Engineer: The target is DUF4845 domain-containing protein, from candidate division NC10 bacterium.
Target sequence: MRIRTIVLVSFWVGVFMWVGYNGMQAIYSYFQTNDLTEQAFTAAWERQRQRNPAELFSADFLADLRSSVLVSTRRAGIQVDPASLKVVADGGLVKVSMSWTYRTEPKNTWGFDTGLPVPLWLGRSFDPQLGSRRFF
Starting binder: FIDEVRRMIAENGVSPEKGRDILIEVEVNLELLEEGLDILKHPEGASDEEKEYAIATVKISTHNIMEAVLDIN

Predicted starting complex, target first:
């Protein structure tokens, strides 16, 4: 086997392992964010029902949900840009969208910052009627 | 303000994990509060819905900050 063939194969194996590792971490970050958003929605919905059951889709609920999502993700180490976090009540559904950045590893190999920012985004719709049925 | 919250956490002997959670809640809600106030300072470009949301953001953010600080005690 030629020396340049060995170098090329080694390079591509390294690239594949790096992409695979970081791809799995990005997928985990996505699922973690999704689970945290669902938990924040449930908690914010229950707080709004206790606070003002006549106005469940109020601006207060949307602000509370946005705050809850940001706190939950920040506590998990996920840096969600507050400007990207949109919470909208539309057609009887609550729509949540956000974006964040996953930085690839290794990012400080030999004192060198090799981390690449990988932008991720999430868009979800929550049906409050399903949330209400959860308590029955 | 955040430095004062750190000092209160240290004085009350709150666990490091709880102190971190309180600081994160305070920090996030301060960012939202500033965002809501920025909208209210320049209302001429905002719709009535945006103004209502900004008022709600300020109200909720302030409540959460007060609740987090009280939780130190």
Everything discussed here is computed, not measured: the structures are modelled, and each verdict comes from a model's scoring of the interface, with no assay behind it.

Engineer: The first mutant is D21W/E31D, with both changes in the binder's helix 2. What do the old residues do?

Analyst: Asp21 makes a backbone hydrogen bond to the target's Arg75 and lies against it, while Glu31 forms a salt bridge with the target's Arg74. The mutant is predicted to bind more tightly, by a plain margin, and becomes the incumbent. Trp21 keeps both Arg75 contacts. Asp31 reaches nothing steadily, but the binder's Glu27 now pairs with Arg74. That replacement acidic partner may explain why the shorter Asp31 is tolerated; the two changes can't be credited separately.

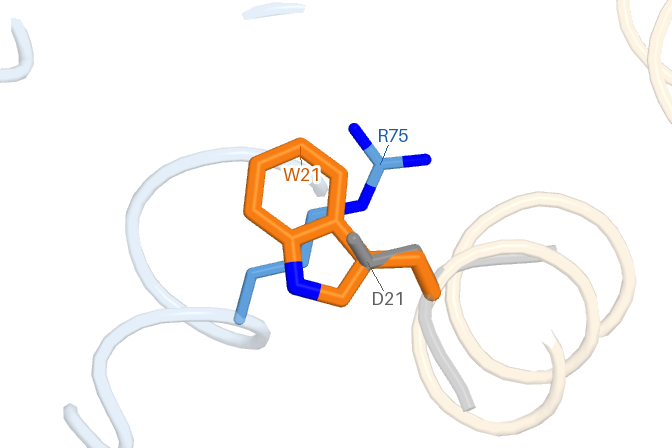
Close-up of D21W, with the old side chain in gray, the new one in orange and the target's Arg75 in blue. In every panel, a dashed line is a polar contact in that particular model; the description keeps to bonds found in a majority of the models.

Engineer: Next, W21D/L32N, which restores Asp21 and also changes helix 2's Leu32.

Analyst: Trp21 holds Arg75 as just described, and Leu32 sits against the target's Ser67 and Leu70. This mutant is disfavored by the calculation, clearly though not drastically, so the incumbent stays. The model doesn't place it reliably, leaving no new contacts to read. Asn32 is polar where leucine met Leu70, a likely cost, though W21D may share the blame.

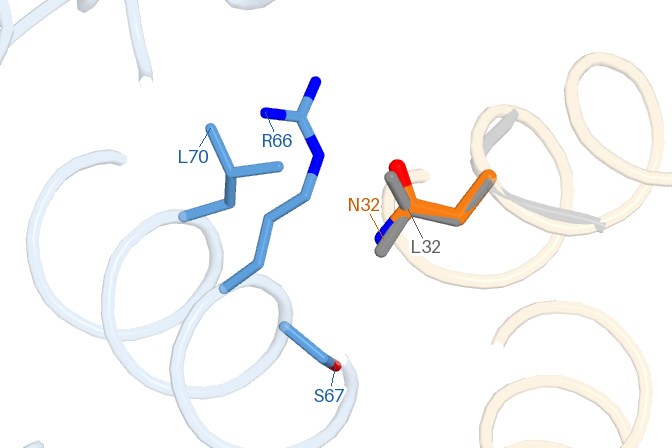
Close-up of L32N, with the target's Arg66, Ser67 and Leu70.

Engineer: What about W21N/A56L/I60F? That brings in helix 3.

Analyst: There, Ala56 touches the target's Ala59 and Asp60, and Ile60 rests on Ala63 and Asp64. Trp21 still covers Arg75. The mutant is expected to be a much weaker binder and is dropped. Its docking is too uncertain to show what the new residues do. Leu56 and Phe60 are both bulkier than what they replace, so crowding is a plausible cause, but three changes came together.

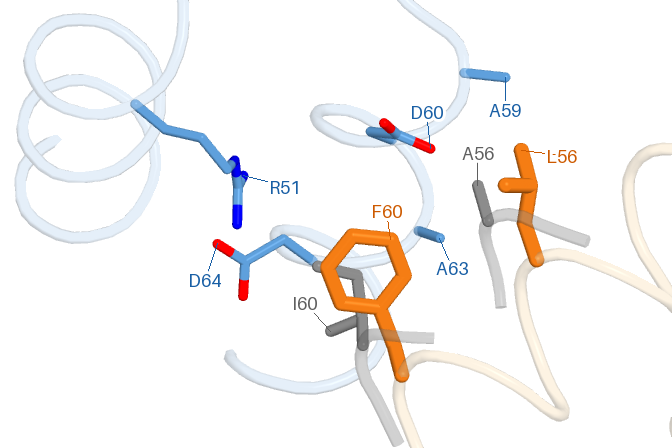
Close-up of A56L and I60F, with the target's Arg51, Ala59, Asp60, Ala63 and Asp64.

Engineer: E25D/L32V/A56H makes smaller swaps in helix 2 and a larger one in helix 3.

Analyst: Glu25 touches the target's Val71 and forms a salt bridge with Arg75. Leu32 and Ala56 have the contacts already given. The prediction is strongly deleterious, and the incumbent survives. No dependable arrangement emerges for the mutant. Asp25 keeps the charge on a shorter side chain, Val32 is smaller than leucine, and His56 is far larger than alanine; any of these size changes could hurt.

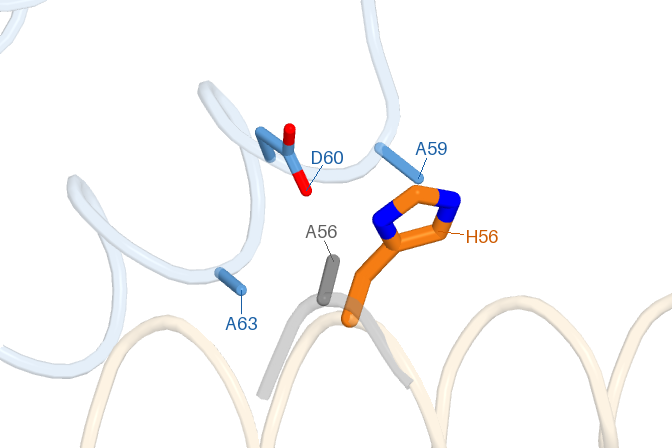
Close-up of A56H, with the target's Ala59, Asp60 and Ala63.

Engineer: Now W21D/Y53L. What does Tyr53 contribute?

Analyst: From helix 3 it lies against the target's Leu62 and Ala63, while Trp21 holds Arg75. The modelled interaction gets weaker, plainly but not hugely, so neither change is kept. Yet Leu53 retains both of tyrosine's contacts, and Asp21 adds a salt bridge to its other Arg75 contacts. What disappears is the pairing of the binder's Glu27 with Arg74, which may account for the loss.

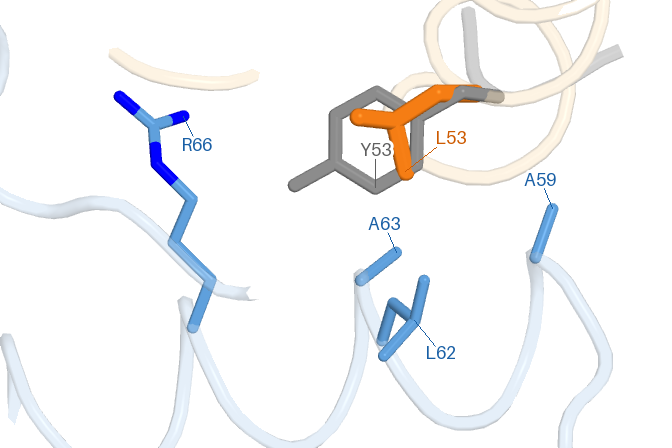
Close-up of Y53L, with the target's Ala59, Leu62, Ala63 and Arg66.

Engineer: And V28M/A56N/I60H?

Analyst: Val28, in helix 2, nestles against the target's Leu70, Val71 and Arg74; Ala56 and Ile60 cover the neighboring helix 3 contacts. This one is predicted to bind far more weakly, and the incumbent is unchanged. The predicted complex is too unsure for its contacts to be trusted. Asn56 and His60 put polar groups where nonpolar ones sat, a probable penalty, while Met28's share is unknown.

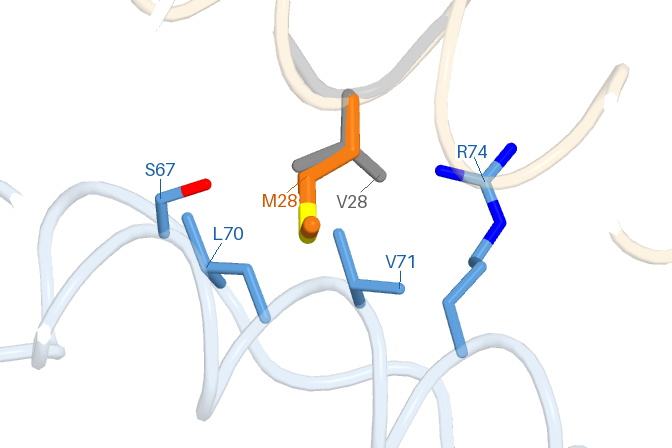
Close-up of V28M, laid onto the earlier design's pose, with the target's Ser67, Leu70, Val71 and Arg74.

Engineer: E25P/K59E/N64D touches three polar positions.

Analyst: Glu25 pairs with Arg75, helix 3's Lys59 forms a salt bridge with the target's Asp60, and Asn64 hydrogen-bonds to Ser67. The calculation heavily disfavors the mutant, so it goes no further. The binder isn't convincingly docked. Glu59 would set a negative charge near Asp60, and proline generally disrupts a helix; both are reasonable suspects.

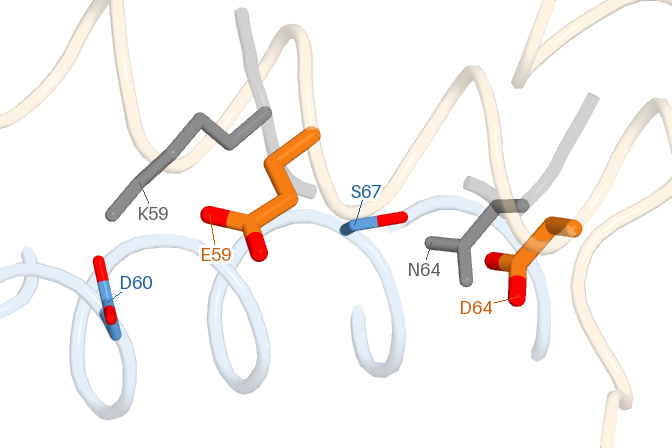
Close-up of K59E and N64D, laid onto the earlier design's pose, with the target's Asp60 and Ser67.

Engineer: N29T/L32Q, both in helix 2?

Analyst: Asn29 hydrogen-bonds to Ser67, next to Leu32's contacts with Ser67 and Leu70. The mutant is expected to be a weaker binder, by a clear margin, and the incumbent holds. Here the new contacts are readable. Thr29 only grazes Ser67 and Val71, and Gln32 gains a hydrogen bond to Arg66 while lying against Arg66 and Leu70. Ser67 loses its hydrogen bonds from both Asn29 and Asn64, which Gln32's new one probably doesn't offset.

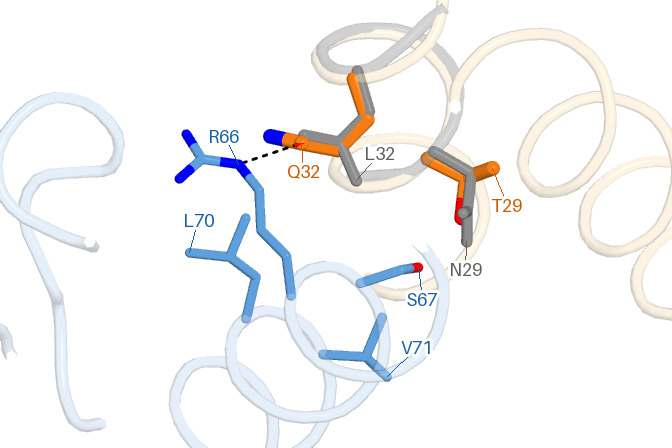
Close-up of N29T and L32Q, with the target's Arg66, Ser67, Leu70 and Val71.

Engineer: Then R20Y/N29W, still in helix 2.

Analyst: Arg20's side chain hydrogen-bonds to the backbone of Arg75, and Asn29 reaches Ser67. The pair is predicted to be very deleterious and is discarded. No trustworthy contacts come out of the model. Trp29 is much larger than asparagine and can't offer the same amide group to Ser67, so that swap looks costly, though R20Y is not cleared.

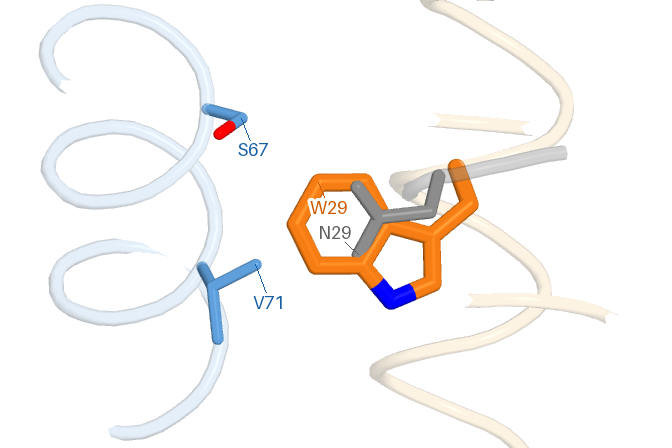
Close-up of N29W, with the target's Ser67 and Val71.

Engineer: R20N/L32I/K59A is next.

Analyst: Those residues supply the hydrogen bond to Arg75's backbone, the Ser67 and Leu70 contacts, and the salt bridge with Asp60. Binding is modelled as far weaker, and the incumbent remains. The mutant's position on the target is unresolved. Ala59 has no charge to offer Asp60, a likely loss; Ile32 is as greasy as leucine, so polarity can't be the objection there.

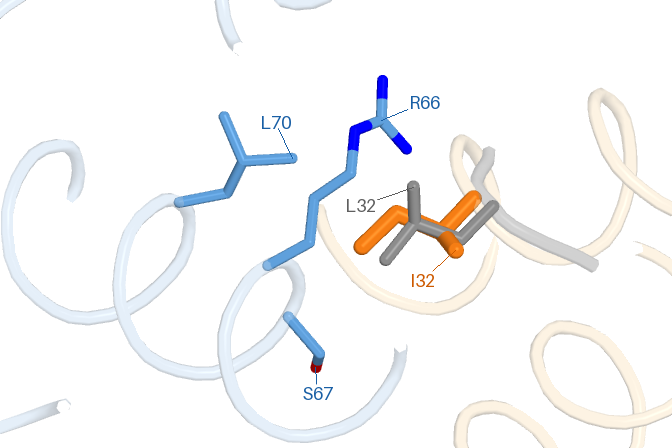
Close-up of L32I, with the target's Arg66, Ser67 and Leu70.

Engineer: Now F1P/W21D/Y53L. The last two changes have appeared together already; what does Phe1 do?

Analyst: Phe1 sits in a loop and has no steady contact with the target. Trp21 and Tyr53 are as before. The mutant is favored by the calculation, by a large margin, and becomes the incumbent. Pro1 touches nothing steadily either. Asp21 has its salt bridge with Arg75, Leu53 keeps Leu62 and Ala63, and this time Glu27 stays paired with Arg74. Since W21D/Y53L alone was predicted to be worse, F1P makes the difference in this setting, but the contacts don't show how.

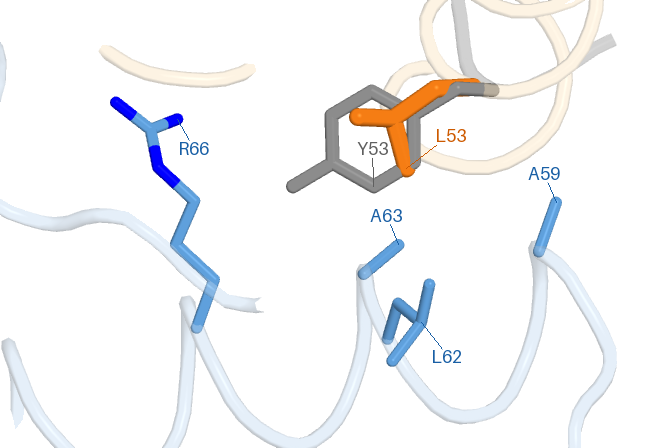
Close-up of Y53L, with the target's Ala59, Leu62, Ala63 and Arg66.

Engineer: From that incumbent, D21A/K59I.

Analyst: Asp21 now has a backbone hydrogen bond, surface contact and a salt bridge, all with Arg75; Lys59 pairs with Asp60. The modelled interaction gets much weaker, and both changes are rejected. Ala21 keeps the backbone bond and surface contact but not the salt bridge. Ile59 finds no steady partner, and Ala56 loses touch with Asp60. Two charged pairings vanish together, the likeliest reason.

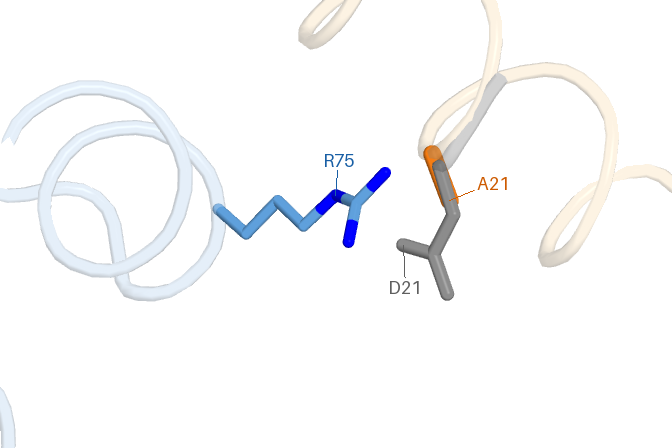
Close-up of D21A, with the target's Arg75.

Engineer: V28W/L32S/E35Y covers more of helix 2.

Analyst: Val28 and Leu32 line the nonpolar stretch around Leu70, and Glu35 forms a salt bridge with the target's Arg66. This mutant is expected to be a far weaker binder; the incumbent stands. Its interface can't be read with confidence. Trp28 is much bulkier than valine, Ser32 is small and polar, and Tyr35 lacks the negative charge for Arg66, so several losses may combine.

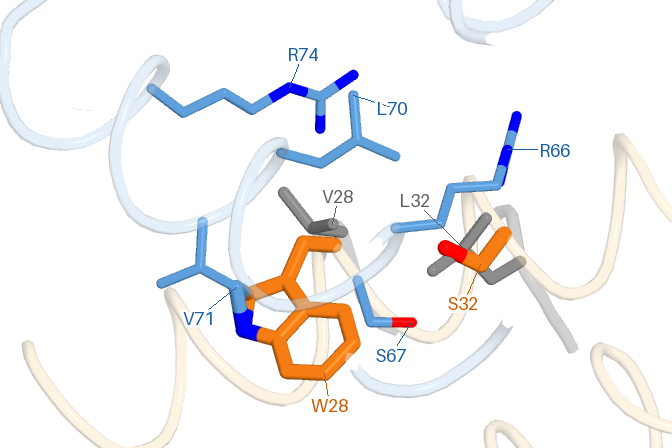
Close-up of V28W and L32S, with the target's Arg66, Ser67, Leu70, Val71 and Arg74.

Engineer: How about I24Y/N64T?

Analyst: Ile24, in helix 2, lies across Arg74 and Arg75, and Asn64 hydrogen-bonds to Ser67. The prediction is sharply unfavorable, so nothing changes. Tyr24 still covers both arginines, but Thr64 has no steady contact, and Arg20 loses its hydrogen bond to Arg75's backbone. The lost polar contacts are the probable cost, not any lack of contact by Tyr24.

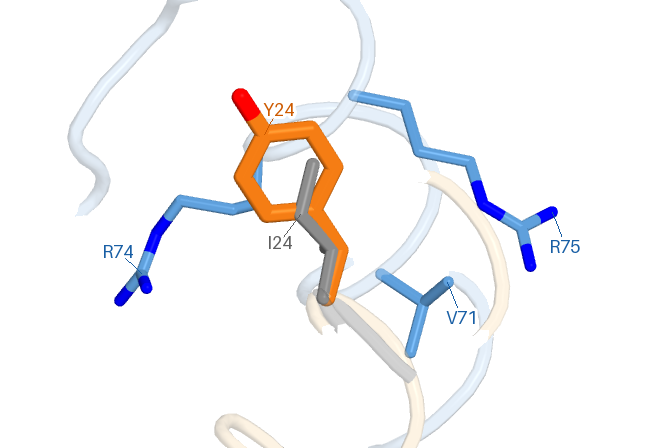
Close-up of I24Y, with the target's Val71, Arg74 and Arg75.

Engineer: E25F/A56M, one change per helix?

Analyst: Glu25 touches Val71 and pairs with Arg75; Ala56 touches Ala59 and Asp60. The mutant is strongly disfavored and set aside. Phe25 still meets Val71, and Met56 keeps both of alanine's contacts. However, Phe25 has no charge for Arg75, and the salt bridges from Asp21, Glu27 and Lys59 are gone too. Lost charge pairing is the likely problem, since the nonpolar contacts persist.

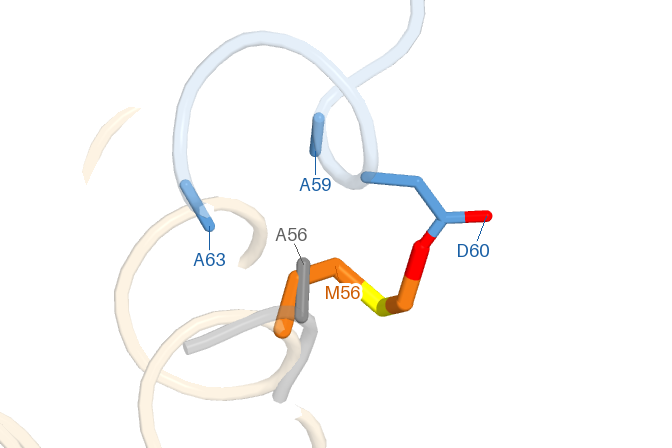
Close-up of A56M, with the target's Ala59, Asp60 and Ala63.

Engineer: V28Y/T57W/K59D adds a new position, Thr57.

Analyst: Thr57, in helix 3, only brushes Ala63. Val28 fills its nonpolar spot, and Lys59 pairs with Asp60. Predicted binding drops a long way, and the incumbent is kept. The model offers no settled pose. Asp59 would face Asp60 with like charge, a sound reason for trouble, while Tyr28 and Trp57 add bulk whose effect can't be separated.

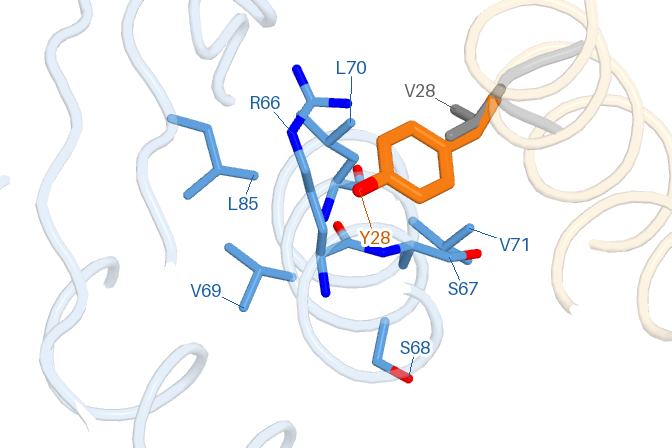
Close-up of V28Y, laid onto the earlier design's pose, with the target's Arg66, Ser67, Ser68, Val69, Leu70, Val71 and Leu85.

Engineer: I24L/A56P/K59L?

Analyst: Ile24 covers Arg74 and Arg75, Ala56 fits by Ala59 and Asp60, and Lys59 holds Asp60. The combination is predicted to be severely deleterious and isn't adopted. Where the mutant would sit is unclear. Pro56 probably disturbs helix 3, and Leu59 can't form a salt bridge; I24L is the mildest change, but isn't tested alone.

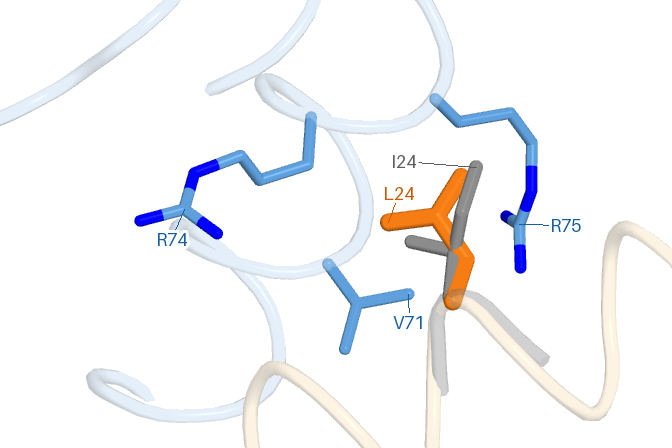
Close-up of I24L, with the target's Val71, Arg74 and Arg75.

Engineer: And L32Q/A56L/I60V?

Analyst: All three old residues make mainly nonpolar contacts: Leu32 with Ser67 and Leu70, Ala56 with Ala59 and Asp60, Ile60 with Ala63 and Asp64. The mutant is expected to bind much more weakly, and the incumbent is retained. Again the pose is unreliable. Gln32 is more polar, Leu56 larger and Val60 smaller, so a poorer fit is likely, with no single culprit.

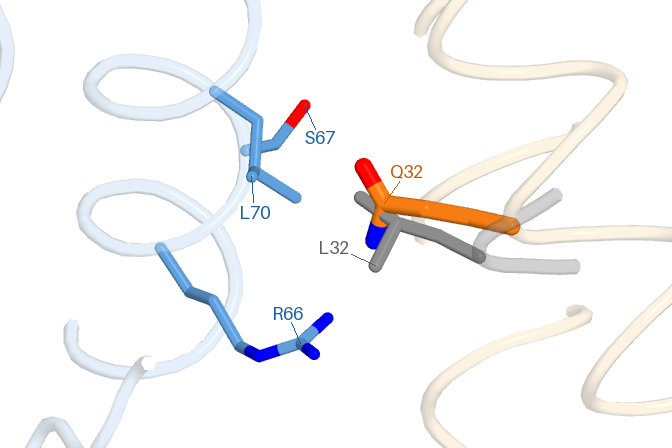
Close-up of L32Q, with the target's Arg66, Ser67 and Leu70.

Engineer: So which design comes out on top?

Analyst: The F1P/W21D/Y53L mutant, predicted to be far better than the start. It differs from the start by F1P, E31D and Y53L, since position 21 is back to aspartate.
Best design: PIDEVRRMIAENGVSPEKGRDILIEVEVNLDLLEEGLDILKHPEGASDEEKELAIATVKISTHNIMEAVLDIN

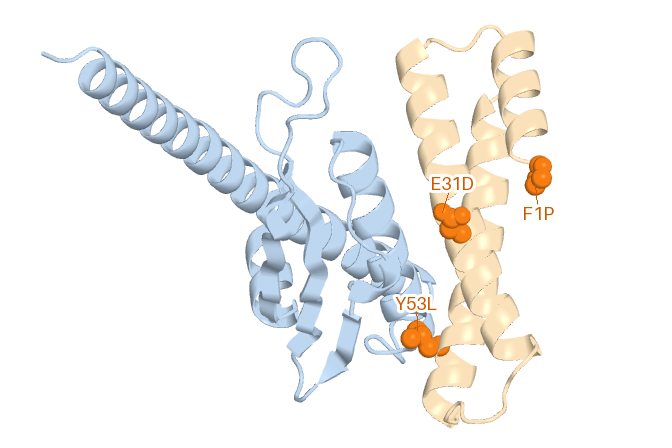
The whole final complex, with the target in pale blue, the binder in pale orange and the side chains that differ from the start as orange spheres.

Engineer: What does this target want from a binder?

Analyst: The predictions favor two helices that match charge around a nonpolar strip. In helix 2, acidic residues suit the target's arginines: Glu25 and Asp21 for Arg75, Glu27 for Arg74, Glu35 for Arg66. Position 21 is less strict, as tryptophan also appears in a favored mutant. Arg20 adds a hydrogen bond to Arg75's backbone. In helix 3, Lys59 answers Asp60, and every acidic or uncharged replacement tried there sits in a strongly disfavored mutant.

Between the charges, keep Ile24, Val28, Leu32 and Ile60 as they are, and keep position 56 small; even similar nonpolar substitutes appear only in disfavored mutants. Asn29 and Asn64 are best left to hydrogen-bond with Ser67. Position 53 accepts leucine in place of tyrosine.

Avoid reversed or missing charges, extra bulk at position 56, and proline within the helices. Proline in the loop at position 1 is different: it is favored, for reasons the contacts don't reveal. Most of these changes were tested in combination, so the advice for any single position remains tentative.